Engineer: A loop methionine, beside the lysine that normally carries biotin, stands out on our target, the bacterial biotin carboxyl carrier protein of acetyl-CoA carboxylase.

The target sequence is: MGTFYAASAPDAAPFVQVGDHVKKGQTVCLMEAMKMMNEVQAPCDCVIEEILQEDGALVSFGEPLLRYREG

The starting nanobody is: QVQLQESGGGLVQAGGSLRLSCAASGTIDNINIAGWYRQAPGKEREFVAAINSTGNANYADSVKGRFTISRDNAKNTVYLQMNSLKPEDTAVYYCAVLATDRGEVVIGIYWGQGTQVTVSS

Backbone model:
């Protein structure tokens, strides 16, 4: 189990939105998992296709966080 | 597809040691945090240890000083060295990773099938 955060703080803008172009290494969300807060980075230069969790959602292992398309 | 395969479990006497391995394979990329959970019969799955991409580790209080987590990023493999084992460490041990599946084009948390560790008194 882990917690998905779409932004750095409750009042902050989301790291990304569907349709955004991101660079490899750009932070796309936070995951509080395994008793650590983890910045999750884009794996490549890509477009965010789906954000599959809501801010503050409890995520089970095996559930995806984001879908992307290279380019 | 991402696949996690645990190995290294088995039967060991109390006070003994085991080294668990978790090999990630398939279209895996960018392993972020990786760790171990365990589940004893009739109990909920509990956190054991985790290590992030920079090598910082965190441990459950019950295993601190006895267990050491490590990772080999070149091999996409996570290890758990378990020393001074006790009967209460008996459980199925599960590996979990936060990573990218480049084949399904998703970022997610993946876990394996588990490996049994049995510590006899």
């Amino acid at each position: 189990m882990g917690t998905f955060y779409a932004a750095s703080a409750p009042d902050a803008a989301p790291f990304v939105q569907v349709g955004d172009h991101v660079k490899k290494g750009q932070t796309v969300c936070l995951m509080e998992a395994m008793k650590m807060m983890n910045e999750v980075q884009a794996p490549c230069d890509c477009v965010i296709e789906e954000i599959l969790q809501e801010d503050g959602a409890l995520v089970s292992f095996g559930e995806p966080l984001l879908r992307y398309r290279e380019g | 597809q991402v696949q996690l395969q645990e190995s290294g479990g088995g039967l060991v006497q109390a006070g003994g040691s085991l080294r668990l391995s978790c090999a990630a394979s398939g279209t895996i990329d960018n392993i972020n945090i990786a760790g171990w959970y365990r589940q004893a019969p009739g109990k909920e799955r509990e956190f054991v240890a985790a290590i992030n991409s920079t090598g910082n580790a965190n441990y459950a209080d019950s295993v601190k000083g006895r267990f050491t987590i490590s990772r080999d990023n070149a091999k996409n493999t996570v290890y758990l060295q378990m020393n001074s084992l006790k009967p209460e460490d008996t459980a199925v041990y599960y590996c979990a990773v936060l990573a990218t599946d480049r084949g399904e084009v998703v970022i997610g948390i993946y876990w394996g099938q588990g490996t049994q560790v049995t510590v006899s008194s």

Analyst: That is target M34, cradled by binder I33, Y37, F47 and A50, while CDR3 pairs its backbone with the target between G62 and Y68. Numbering is sequential along each chain. Every structure and outcome here is computed, not measured.

Engineer: Binder I33 touches target M34, M36 and N38, while binder N58 touches M36 and hydrogen-bonds to the target's K35 backbone. Is I33V+N58S worse at binding?

Analyst: No, it is predicted to be equivalent. Valine loses M36 and serine loses the hydrogen bond, so both contacts seem dispensable. The starting design remains the parent, which changes only when a trial improves on it.

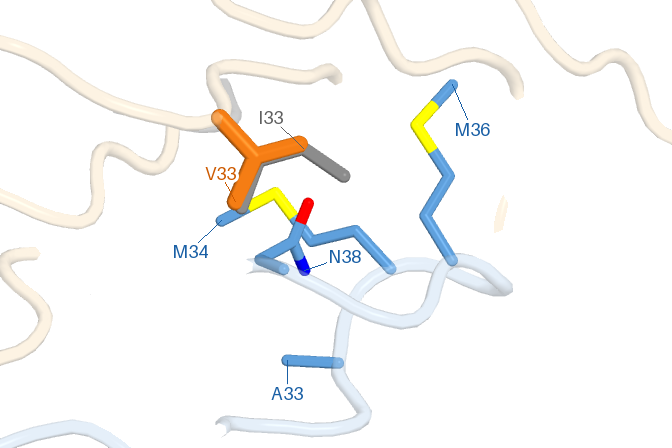
I33V near target M34, M36 and N38, with the old side chain gray, the new one orange and target residues blue. Throughout, dashed lines are the polar contacts of just the one model drawn; the text goes by what most predictions agree on, which may be fewer bonds.

Engineer: In CDR3, T100 rests against target P43 and Y68. Does T100M strengthen binding?

Analyst: No, predicted binding gets weaker. Methionine keeps both partners, so the contacts don't explain the decline.

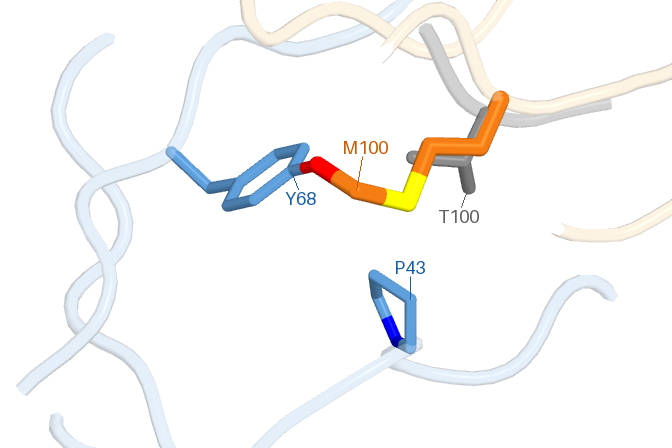
T100M beside target P43 and Y68.

Engineer: Binder I109 lies against target F61 and pairs backbones with G62. What would you anticipate from I109D?

Analyst: A large predicted decline. Both contacts persist, though binder N30 leaves target P43. Placing a charge against a hydrophobic ring is probably costly.

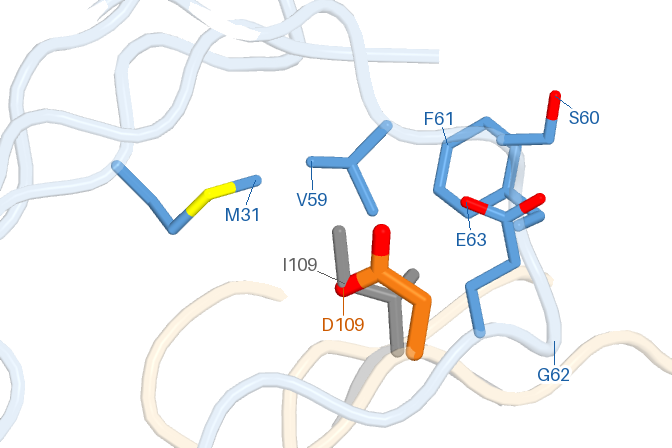
I109D near target M31, F61 and G62.

Engineer: Binder V106 contacts target P64 and R67, and binder G108 grazes E63, P64 and L65. Is V106W+G108D worse than the parent?

Analyst: Yes, it is modelled as worse. Tryptophan keeps valine's partners, while aspartate meets target G62 and P64 and hydrogen-bonds to the E63 backbone. Binder N30 and Y37 lose target P43 and F61 respectively, so the added bulk may shift the fit.

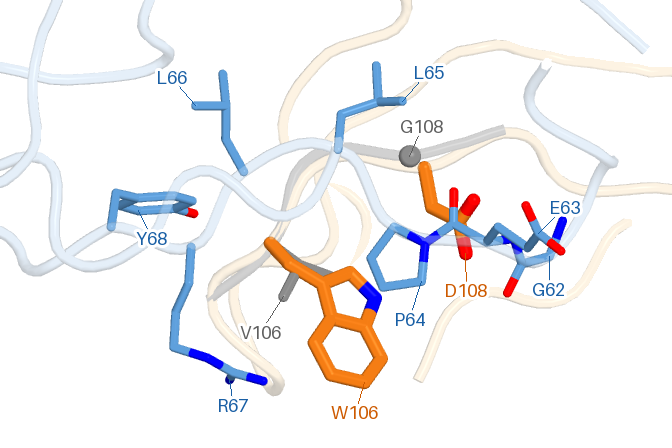
V106W+G108D near target E63, P64 and R67.

Engineer: Binder N58 bonds to target K35, and I107 in CDR3 touches target V40 while pairing backbones with L65 and L66. Does N58Q+I107N strengthen binding?

Analyst: No, computed binding weakens. Glutamine loses the K35 bond. Asparagine keeps the pairing and adds a hydrogen bond to target Y68, but may be too polar beside V40 and L65. Neither mutation is tested alone.

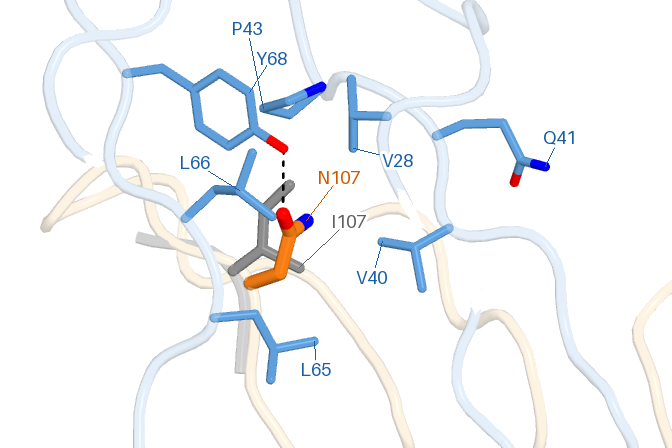
I107N among target V40, L65, L66 and Y68.

Engineer: Binder V105 leans on target R67 and Y68, with a backbone bond to Y68. What would you expect from V105G?

Analyst: A predicted improvement, making this the parent. The backbone bond survives, and binder L98 and I107 gain contact with target V40 and Y68 respectively. Removing the side chain may let CDR3 settle more comfortably.

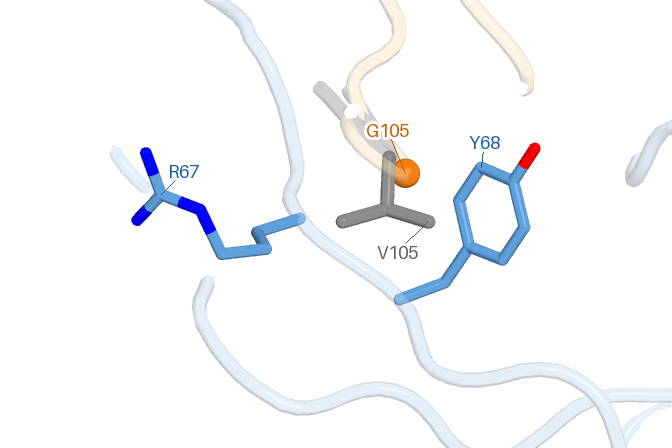
V105G beside target R67 and Y68.

Engineer: N56 in CDR2 only brushes target M36, as binder G108 does target E63 through L65. Is N56I+G108A worse?

Analyst: No, it is predicted to be better, and both mutations carry forward. Isoleucine now rests on M36, while alanine remains peripheral. A hydrophobic partner for methionine is a plausible reason, though the credit can't be divided.

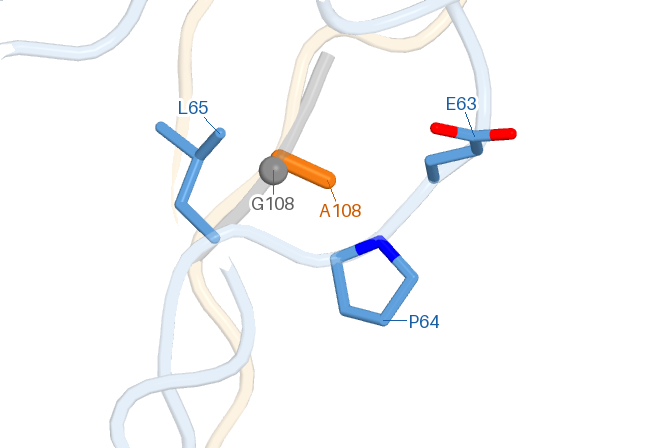
G108A near target E63, P64 and L65.

Engineer: Binder N52 and I56 both touch target M36. Does N52W+I56L strengthen binding?

Analyst: No, modelled binding gets much weaker. Tryptophan keeps M36, but leucine has no lasting contact, and binder N30 loses a hydrogen bond to the target's Q41 backbone. The large ring may crowd CDR2 and disturb the docking.

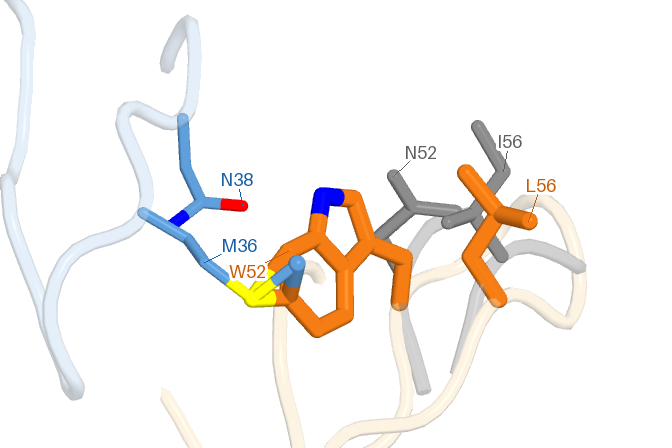
N52W+I56L beside target M36 and N38.

Engineer: G35 in CDR1 skims target M34, and binder T100 meets target P43 and Y68. What do you anticipate for G35R+T100S?

Analyst: A steep predicted decline. Serine keeps P43 and hydrogen-bonds to Y68, but arginine finds no firm partner, and binder I33 and Y37 both lose M34. Arginine probably intrudes on the space that methionine needs.

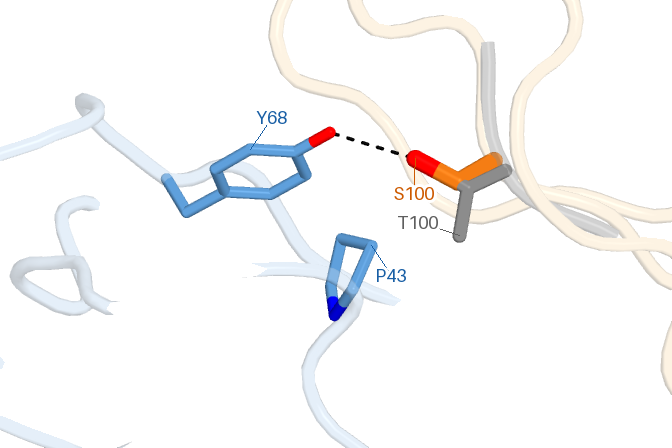
T100S beside target P43 and Y68.

Engineer: Binder I33 spans target M34, M36 and N38. Is I33A worse than the parent?

Analyst: Yes, the prediction is worse. Alanine hardly reaches any of them. Since valine is tolerated in the earlier pair, this position seems to need more hydrophobic bulk than a methyl group.

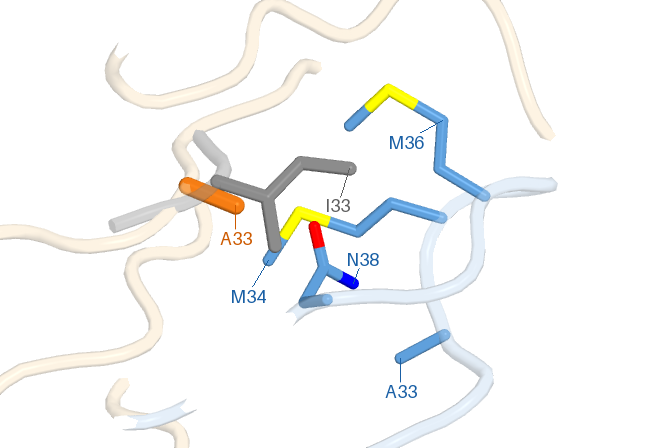
I33A near target M34, M36 and N38.

Engineer: Binder G35 sits at the edge of target M34, and binder I56 covers target M36. Does G35R+I56F strengthen binding?

Analyst: No, predicted binding is far weaker. No reliable bound arrangement emerges, so there are no contacts to interpret. G35R is suspect again, but phenylalanine could contribute.

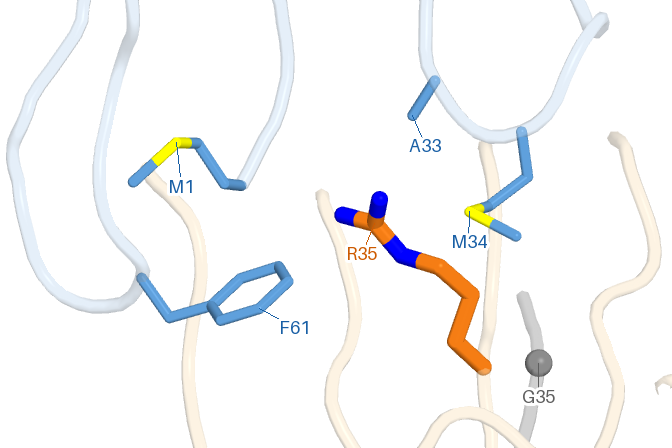
G35R with target M1, A33, M34 and F61.

Engineer: Binder N30 bonds to the target's Q41 backbone and touches P43. Binder R102 touches target C44 and forms a salt bridge with E70. What would N30K+R102I do?

Analyst: Essentially nothing to predicted binding. Those contacts disappear, lysine approaches the like-charged target K24, and isoleucine only grazes target Y68. The contacts don't explain the tie, though exposed polar interactions often contribute little.

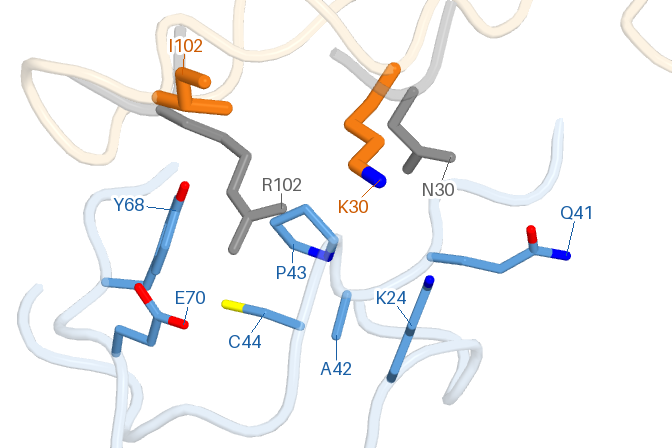
N30K+R102I near target K24, Q41, P43 and E70.

Engineer: V97 in CDR3 has only glancing contact with target M34. Is V97F worse?

Analyst: No, it is computed to be equivalent. Phenylalanine scarcely touches M34 either, suggesting that this side chain lies mostly outside the interface.

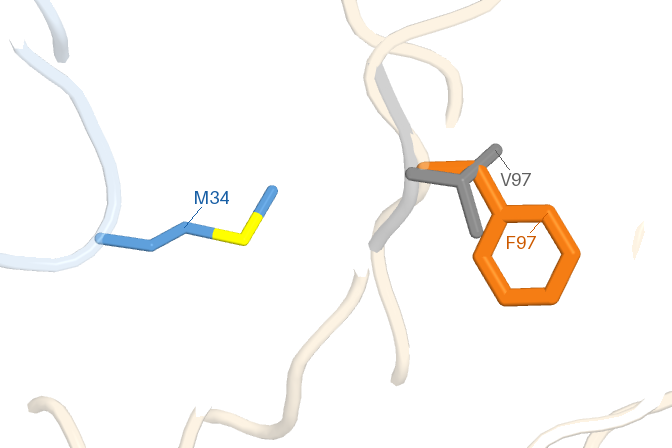
V97F near target M34.

Engineer: N32 in CDR1 hydrogen-bonds to the target's E39 backbone. Does N32Q strengthen binding?

Analyst: No, it is expected to weaken. Glutamine touches target V40 and bonds to the Q41 backbone instead, while binder N30 loses target P43. The extra methylene apparently carries the amide past its preferred partner.

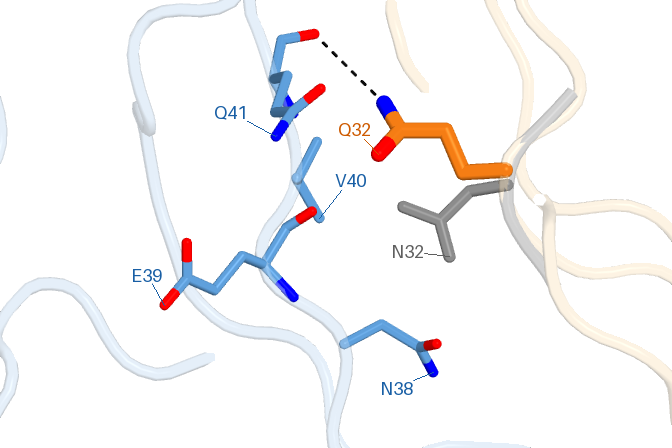
N32Q along target E39, V40 and Q41.

Engineer: Binder G35 borders target M34, while binder I107 contacts target V40 and L66. What do you anticipate from G35L+I107F?

Analyst: A large predicted drop. Phenylalanine keeps the backbone pairing and reaches further, to target V28, P43 and Y68. However, leucine makes little contact, and binder I33 and A50 lose M34. Disrupting that cradle may outweigh anything the ring adds.

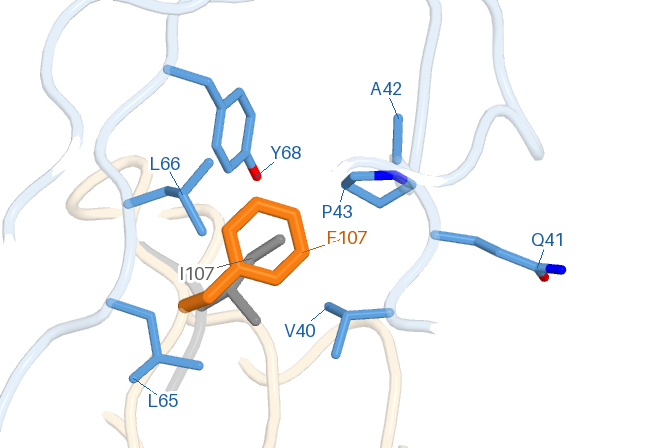
I107F among target V40, P43, L66 and Y68.

Engineer: With binder G35 just reaching target M34 and binder N52 against target M36, is G35D+N52R worse?

Analyst: Yes, far worse in the prediction. Aspartate meets target M1, and arginine adds a hydrogen bond to target N38, but binder I33 again loses M34. Positive, hydrophobic and negative replacements for G35 all accompany large declines, which suggests a problem of size.

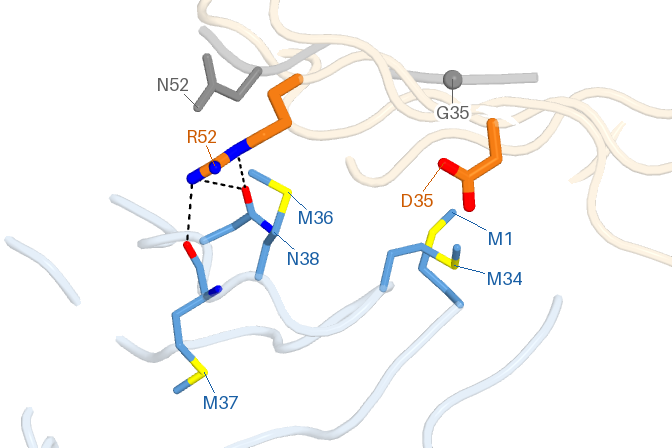
G35D+N52R near target M1, M34, M36 and N38.

Engineer: Binder D101 lightly touches target Y68, and binder G105 bonds to its backbone. Does D101S+G105P strengthen binding?

Analyst: No, modelled binding falls sharply. Serine stays marginal, and proline lies against Y68, but binder R102 loses target C44 and E70, and binder N30 loses its Q41 bond. Similar losses are tolerated in N30K+R102I, so the likelier cause is proline, which is rigid and lacks a backbone NH, straining CDR3.

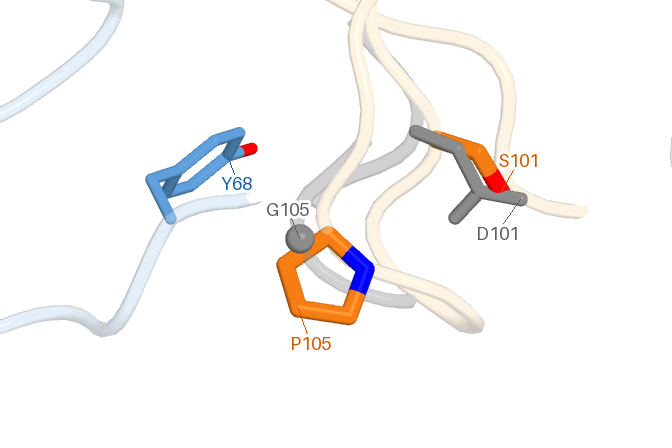
D101S+G105P beside target Y68.

Engineer: S53 in CDR2 has no stable partner, while binder I109 touches target M31 and F61 and pairs with G62. What would you expect from S53R+I109M?

Analyst: A predicted improvement, so both are kept. Arginine hydrogen-bonds to target Q41. Methionine retains isoleucine's contacts and reaches target M1, although binder Y37 loses F61. Longer reach with suitable chemistry could help at either position, and this trial doesn't separate them.

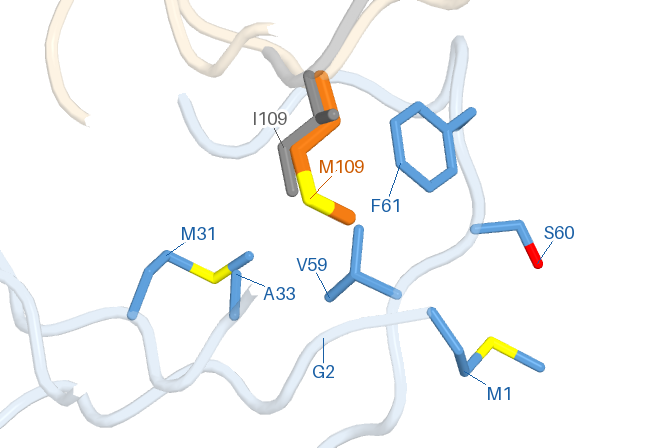
I109M among target M1, M31 and F61.

Engineer: Which design comes out best overall?

Analyst: The one carrying S53R+N56I+V105G+G108A+I109M. It is predicted to bind far better than the start, with a confidently modelled interface.

Its sequence is: QVQLQESGGGLVQAGGSLRLSCAASGTIDNINIAGWYRQAPGKEREFVAAINRTGIANYADSVKGRFTISRDNAKNTVYLQMNSLKPEDTAVYYCAVLATDRGEGVIAMYWGQGTQVTVSS

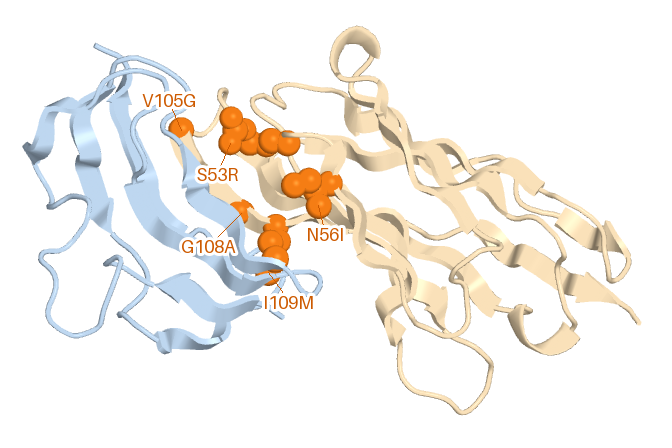
The final complex, with the target pale blue, the binder pale orange and side chains that differ from the start as orange spheres.

Engineer: What does this target want from a binder?

Analyst: The predictions favor a hydrophobic cradle for target M34, built from binder I33, Y37, F47 and A50, with G35 leaving room. They also favor CDR3 backbone pairing with target G62, L65, L66 and Y68, with glycine at binder position 105 and hydrophobic side chains at 107 and 109. Binder N32 and T100 fare better than their longer replacements. Binder I56 against target M36 and binder R53 reaching target Q41 belong to improved designs, though each arrives with another mutation.

On the binder, the predictions argue against a negative charge at 109 and alanine at 33. With less certainty, because the mutations come in pairs, they also disfavor a side chain at 35, tryptophan at 52, asparagine at 107 and proline at 105. Extra contacts seem to help little if the target's M34 is pushed out of its cradle.